Substitutions in a minibinder designed against a Streptomyces AraC family regulator

A tryptophan marks one end of this site on the target, an AraC family transcriptional regulator from Streptomyces. The rest consists mostly of strands rich in leucine and valine, bordered by charged residues. The starting 73-residue minibinder met it with helices and a short strand. All structures and changes in binding were predicted by computer, and none was measured at the bench.

Target sequence: MFDSPDLDLAPYGDIDMTKYVRRSYCSWNDAGQSLLVQCFAHARQVENLLLPGTSDLHLVLCTAGRAVMHVGSEGSSTRRRWTAGRLELMVPGRSTARSYVAASALSTVQVHPRTPS

Starting binder: PSEEERELLRDLQGVMRMSHRAYERFKEVEGEEAAAEPIAMDIEELLEFFRKYGGPSEEQVRRMRRALYRLLQ

A model of the two together, with the target as the first chain:
């Protein structure tokens, strides 16, 4: 584990962290551009977990586990399969509600740019 | 961080910067209302999105995915 002391973890401030356990992270600053990489273990069951939108585009890679995730947002819903190797590109500004029961323990790596603009 | 980790992180920064540019291009082409919808893609869908809107190359994305499996392990 290593970090840049200047990284702001506030984008996770509205997430129920009992559903997401950060197992490790690293932070990096090069030429004024920051990056946060985090590894999470996820709760086996989640119902209507609100994930607030962030100000930054970010990537999520599922590294272990299997689940069928139901993702809802204003006026739409979709079903997504999380399995190892799955990538999600999360757009700025959109909150979603997620529900799933995992068939096996889920893990993700999430990559956040700190200041893309 | 090790020299290997530094290289991986620099590559990740590049991929994230190019991904942001592709998303901005997507907003320009499709309009901000369409771009506000959540985007979730498997790797093949993501590569097509990046090809269409000028994101990272297939090699960069596949290298990044391999690196993420190993980073922080």
């Amino acid at each position: 584990m290593f970090d840049s002391p200047d990284l702001d973890l506030a984008p996770y401030g509205d997430i129920d962290m009992t559903k997401y356990v950060r197992r490790s992270y690293c932070s990096w600053n090069d030429a004024g551009q920051s990056l946060l990489v985090q590894c999470f273990a996820h709760a086996r069951q989640v119902e209507n977990l609100l994930l607030p939108g962030t100000s930054d585009l970010h990537l999520v890679l599922c590294t272990a586990g299997r689940a069928v995730m139901h993702v809802g947002s204003e006026g739409s819903s979709t079903r997504r399969r999380w399995t190892a190797g799955r990538l999600e590109l999360m757009v700025p500004g959109r909150s979603t509600a997620r529900s799933y029961v995992a068939a096996s323990a889920l893990s993700t790596v999430q990559v956040h740019p700190r200041t893309p603009s | 961080p090790s020299e290997e980790e530094r290289e991986l992180l620099r590559d990740l920064q590049g991929v994230m910067r190019m991904s942001h540019r592709a998303y901005e291009r997507f907003k320009e082409v499709e309009g901000e209302e369409a771009a506000a919808e959540p985007i979730a893609m498997d790797i093949e869908e993501l590569l097509e999105f990046f090809r269409k809107y000028g994101g990272p190359s297939e090699e960069q994305v596949r290298r990044m995915r391999r690196a993420l499996y190993r980073l922080l392990q």

Each trial modified the parent sequence, the best binder up to that point, and was compared with it.

Trial 1 introduced A36L/I39Q. Binder Ala36 had made a backbone hydrogen bond to target Arg94, and strand residue Ile39 had touched target Val91. The pair scored level with the parent sequence and was not kept. Leu36 took up contact with Val91 while Gln39 moved to target Arg80, so gains may have balanced losses.

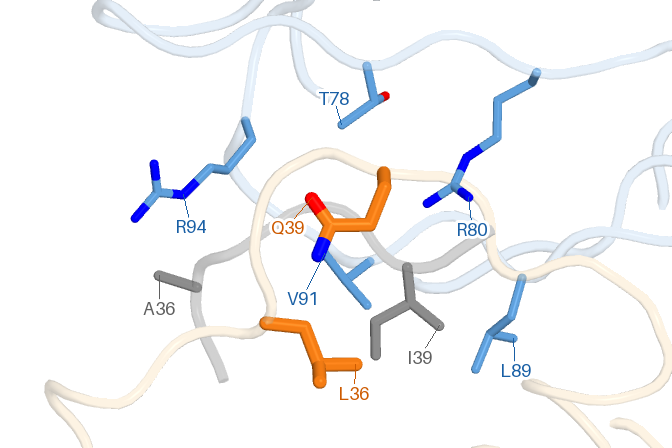
A36L/I39Q near target Arg80, Val91 and Arg94, with old side chains gray, new ones orange and target residues blue. Throughout, dashed lines are the polar contacts of just the one model drawn; only those that persist from model to model count as bonds in the text.

Trial 2 tested Q13Y in the first helix, where glutamine had touched target Trp28 and Leu35 and hydrogen-bonded to the Gln33 backbone. It was predicted to boost binding and was adopted. Tyrosine lay against target Trp28, Gln33, Ser34, Leu35, Pro113 and Thr115. The broad ring probably covered enough surface to outweigh the lost hydrogen bonds to Gln33, including one from binder Arg17.

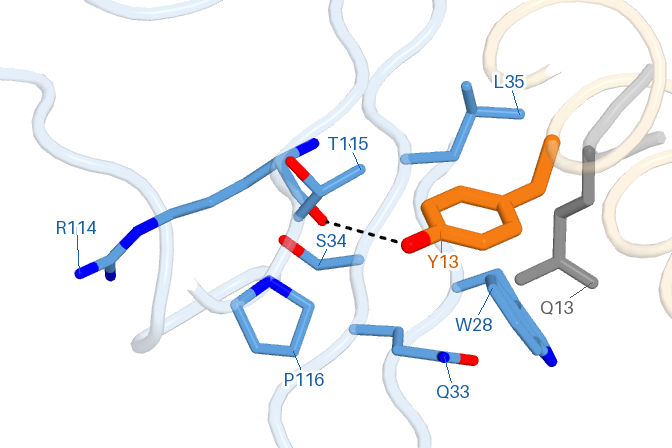
Q13Y beside target Trp28, Gln33 and Leu35.

In trial 3, M16L replaced a first-helix methionine that reached target Leu57, His58, Leu59, Val111 and Pro113. The substitution was expected to hurt and was dropped. Leucine no longer touched Leu57 or His58, suggesting that this hydrophobic patch suits a longer, unbranched chain.

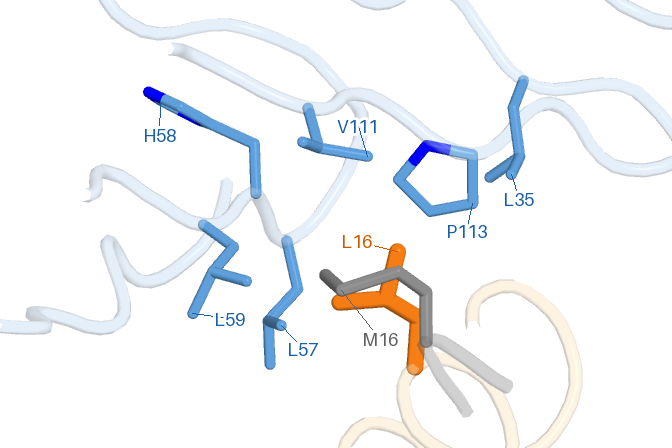
M16L among target Leu57, His58, Leu59 and Val111.

Trial 4, Y13D, replaced the ring spanning target Trp28, Leu35 and their neighbors. It scored far below the parent sequence. Aspartate retained only Leu35, and binder Arg10 lost contact with Trp28. A short, charged side chain was probably a poor cover for this largely nonpolar surface.

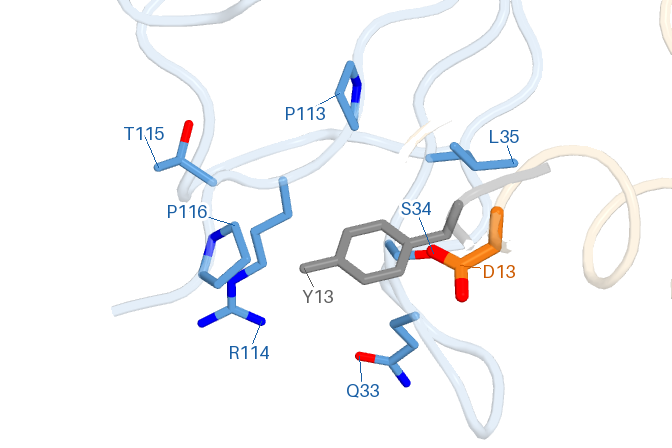
Y13D near target Gln33, Leu35 and Pro113.

Trial 5 combined L9D/E37K. In the first helix, Leu9 had rested on target Cys26, Trp28 and Leu35, while loop residue Glu37 had hydrogen-bonded to target Ser76. The pair was predicted to destabilize the complex and was discarded. Asp9 hydrogen-bonded to target Ser27, Lys37 only grazed target Val91 and Pro92, and binder Tyr13 lost Trp28 and Pro113. Disrupted hydrophobic packing is a plausible cause, although neither substitution was tested alone.

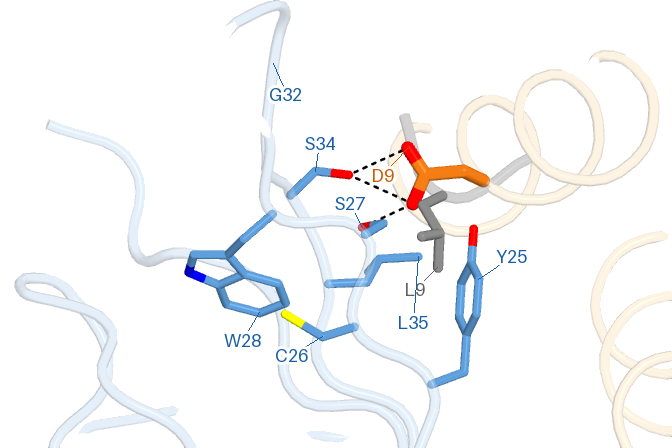
L9D near target Cys26, Ser27 and Trp28.

Trial 6 made P1I/L46V. The binder's terminal proline had only brushed target Ser27, whereas Leu46, in the third helix, had contacted target Leu87 and Leu89. This variant scored below the parent sequence. Ile1 found no lasting partner and Val46 reached only Leu87, so the shorter chain at 46 may have left a gap.

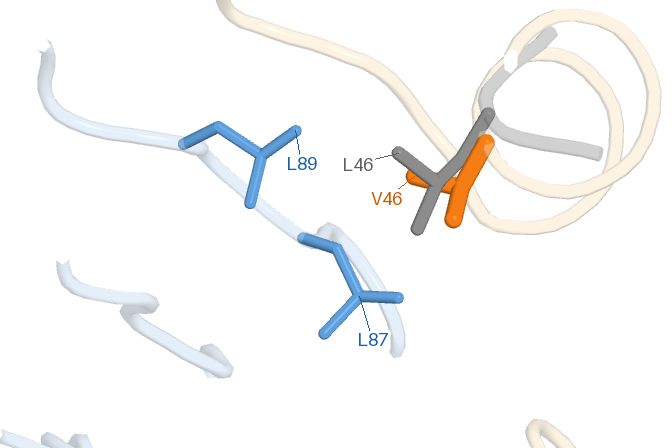
L46V beside target Leu87 and Leu89.

In trial 7, P1M/H20R changed the same proline and a first-helix histidine that lay against target Leu57. The pair was predicted to be helpful and became part of the parent sequence. Binder Met1 still hardly touched Ser27, but Arg20 formed a salt bridge with target Asp56 and contacted Pro92. These contacts make arginine the likelier contributor, though its effect was not isolated.

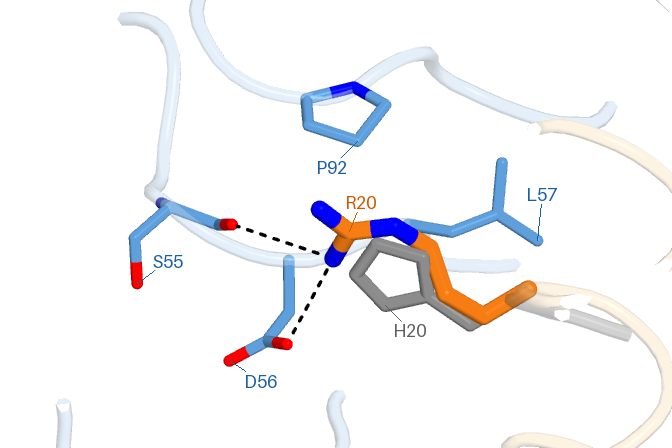
H20R near target Asp56, Leu57 and Pro92.

Trial 8 reversed two helical charges with R10E/E32K. Binder Arg10 had leaned on target Trp28, and Glu32 had grazed target Arg94. The combination was predicted to be harmless but brought no gain and was not retained. Glu10 stayed against Trp28 and added a hydrogen bond, while Lys32 had no persistent partner. Neither original charge appeared essential.

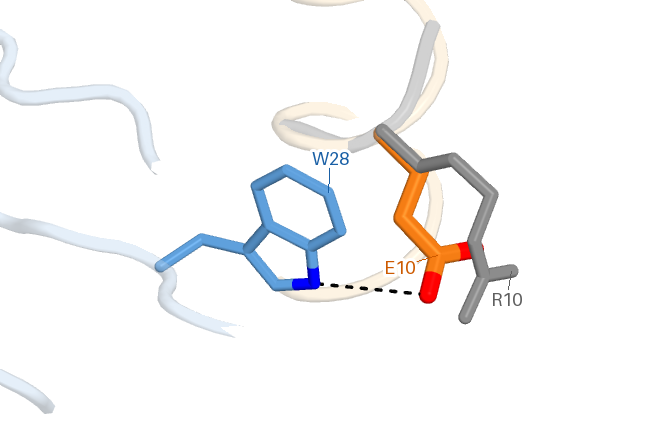
R10E beside target Trp28.

Trial 9 introduced R20Q/A40E, replacing the arginine paired with target Asp56 and a strand alanine in faint contact with target Arg80, Leu87 and Glu88. It was predicted to diminish binding and was set aside. Gln20 lost the salt bridge. Glu40 gained one with target Arg98 and touched Val71 and Met90, but sat close to the like-charged Glu88. That repulsion, the lost bridge or both may have been responsible.

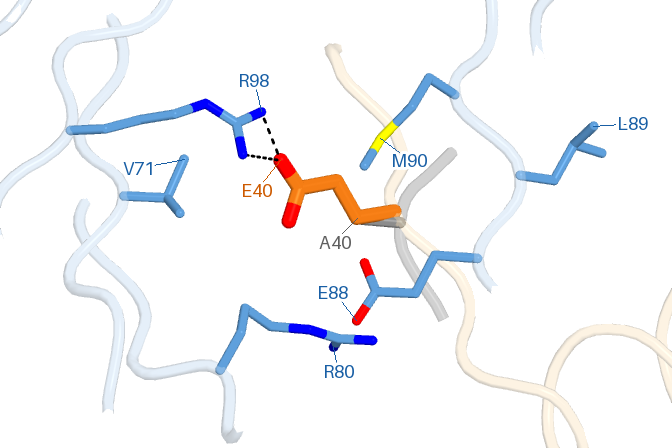
A40E near target Arg80, Glu88 and Arg98, with the old binder laid onto the new pose.

Trial 10 paired E37S/G54A. Binder Glu37 had hydrogen-bonded to target Ser76, and Gly54, in the third helix, had no regular target contact. The variant scored above the parent sequence and replaced it. Ser37 only skimmed target Arg80 and Val91, and Ala54 stayed off the interface, so their own contacts did not explain the gain. Alanine may have steadied the helix, or the binder may have settled differently, since its Met16, Ser19 and Met41 gained contacts with target leucines.

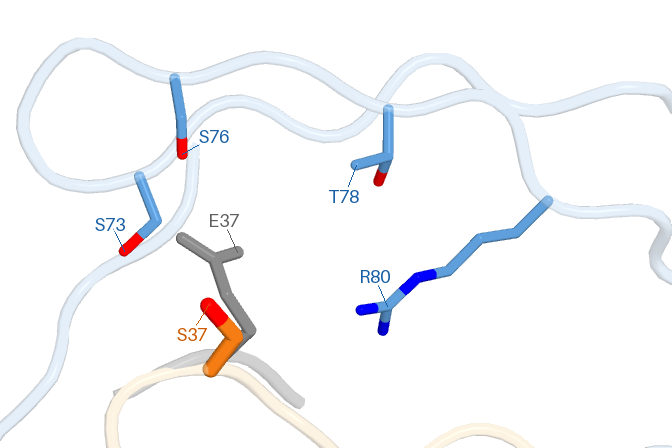
E37S near target Ser76 and Arg80.

In trial 11, L8Q/Y23R altered two first-helix residues: Leu8, which had touched target Phe2, and Tyr23, which had covered target Leu57, Val91 and Pro92. Predicted binding was essentially unchanged, and the parent sequence stood. Gln8 lost its contact and Arg23 kept only Leu57, suggesting that these contacts were dispensable.

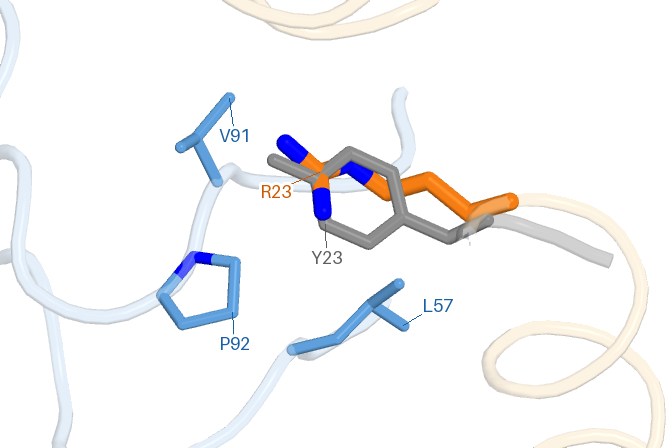
Y23R near target Leu57, Val91 and Pro92.

Trial 12 tested D42Y in the binder's strand, where aspartate had lightly touched target Gly85, Arg86 and Leu87. It was predicted to be very harmful, and the complex could not be modelled with confidence. The ring may have crowded the paired strands or disturbed the binder's fold, but no reliable contacts were available to tell.

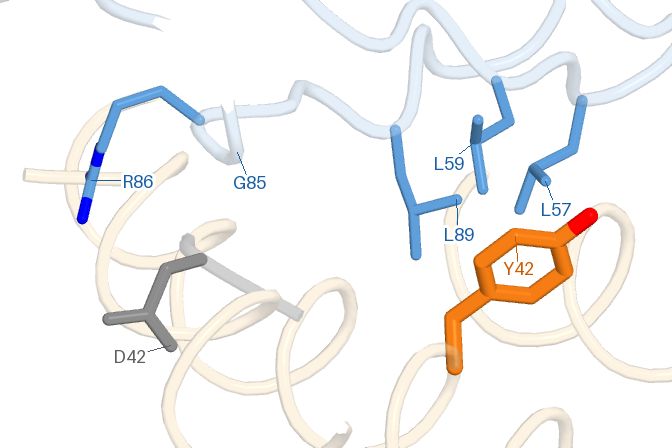
D42Y near target Gly85 and Arg86, with the variant laid onto the earlier pose.

Trial 13 made R20E/A40D, replacing the binder's partners for target Asp56 and Arg80, respectively. It scored about the same as the parent sequence and was not kept. Glu20 lost the salt bridge, while binder Asp40 and Asp42 both formed new ones with target Arg86. Either these compensated, or the Asp56 bridge mattered less than earlier trials had implied.

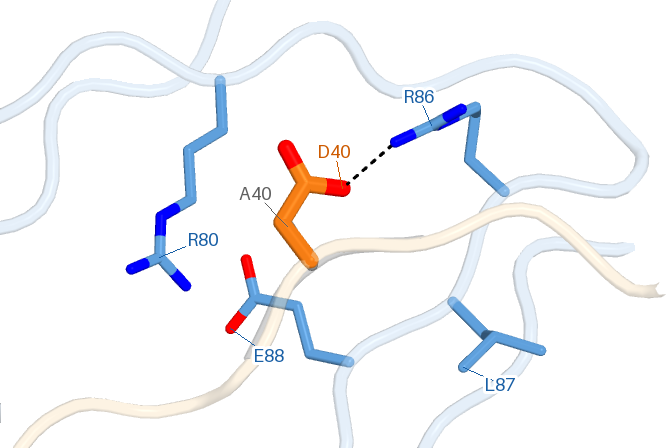
A40D near target Arg80, Arg86 and Glu88.

Trial 14 combined M16W/M41E. Binder Met16 had occupied the patch around target Leu59 and Val111. Strand residue Met41 had packed against target Leu87 and Leu89, with a backbone hydrogen bond to Leu87. The pair was expected to hurt severely, and no dependable binding pose emerged. Tryptophan may have been too bulky, or glutamate too costly to bury against leucines; the two could not be separated.

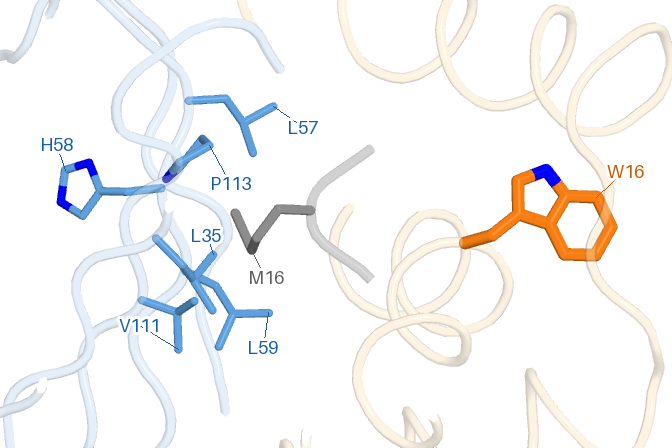
M16W among target Leu57, Leu59 and Val111, with the variant laid onto the earlier pose.

In trial 15, I39L/A40P changed the binder's strand, where Ile39 had shared a backbone hydrogen bond with target Leu89 and Ala40 had touched target Arg80. The predicted effect was neutral, and the parent sequence remained. Both interactions survived, and Leu39 also packed against Leu89. Proline was probably tolerated because its neighbors supplied the bonds between the strands.

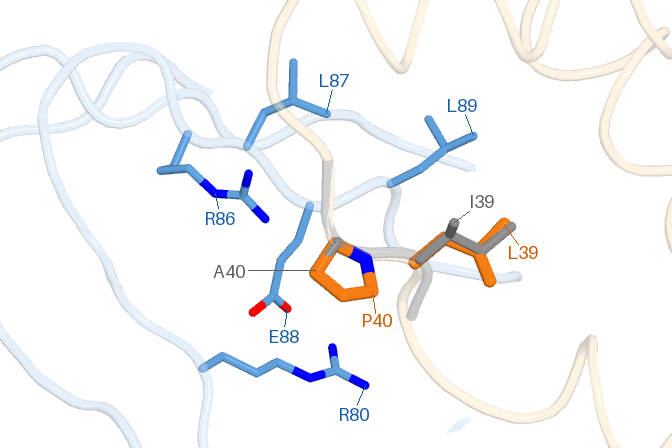
I39L/A40P near target Arg80 and Leu89.

Trial 16 introduced E5K/A40M at a first-helix glutamate with no sustained target contact and the alanine beside target Arg80. It scored alongside the parent sequence and was not adopted. Lys5 formed a salt bridge with target Asp30, and Met40 spread over target Arg80, Trp82, Arg86 and Glu88. Binder Leu9 and Tyr13 both lost Trp28, however, which may have cancelled these gains.

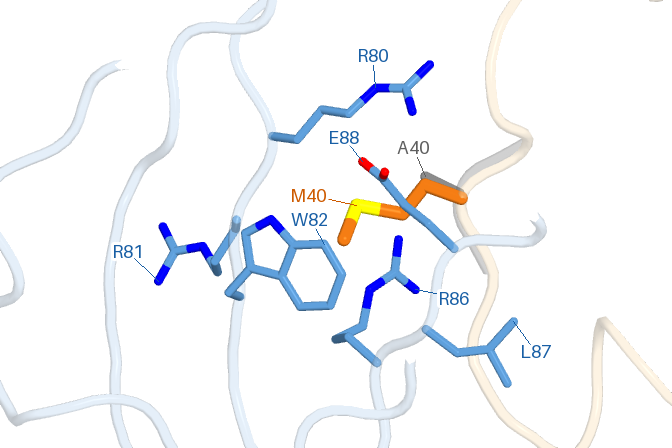
A40M near target Arg80, Trp82 and Arg86.

The best design came from trial 10 and carried P1M/Q13Y/H20R/E37S/G54A. It scored far above the starting binder, and its interface was predicted with confidence.

Final binder: MSEEERELLRDLYGVMRMSRRAYERFKEVEGEEAAASPIAMDIEELLEFFRKYAGPSEEQVRRMRRALYRLLQ

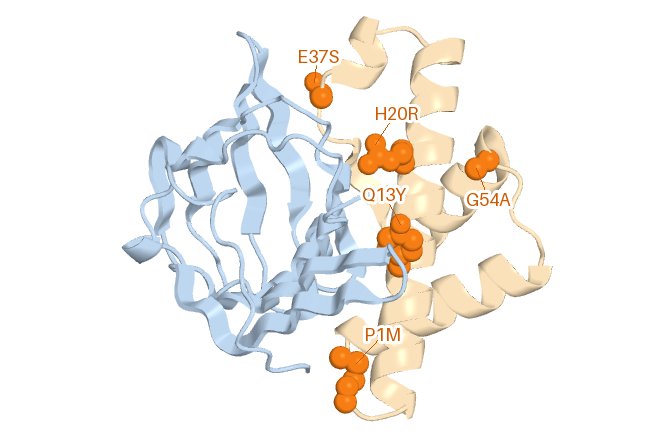
The final complex, with the target pale blue, the binder pale orange and side chains that differ from the start as orange spheres.

Overall, the predictions favored a binder that covers the target's hydrophobic patches with well-fitted side chains. The clearest preferences were tyrosine at binder position 13, against target Trp28 and Leu35, and methionine at 16, against target Leu57, Leu59 and Val111. Paired substitutions gave less certain support to leucine at 9 beside Trp28, and to methionine at 41 and leucine at 46 over target Leu87 and Leu89, where the binder's strand also made backbone hydrogen bonds. Arginine at 20, facing target Asp56, appeared useful but replaceable, and serine at 37 with alanine at 54 was favored as a pair. Binder positions 8, 10, 23, 39 and 40 accepted some variation. The predictions argued against aspartate at 13, leucine at 16 and tyrosine at 42 and, more tentatively, against acidic residues at 9 or 41, tryptophan at 16, a shorter chain at 46 and glutamate at 40 near target Glu88.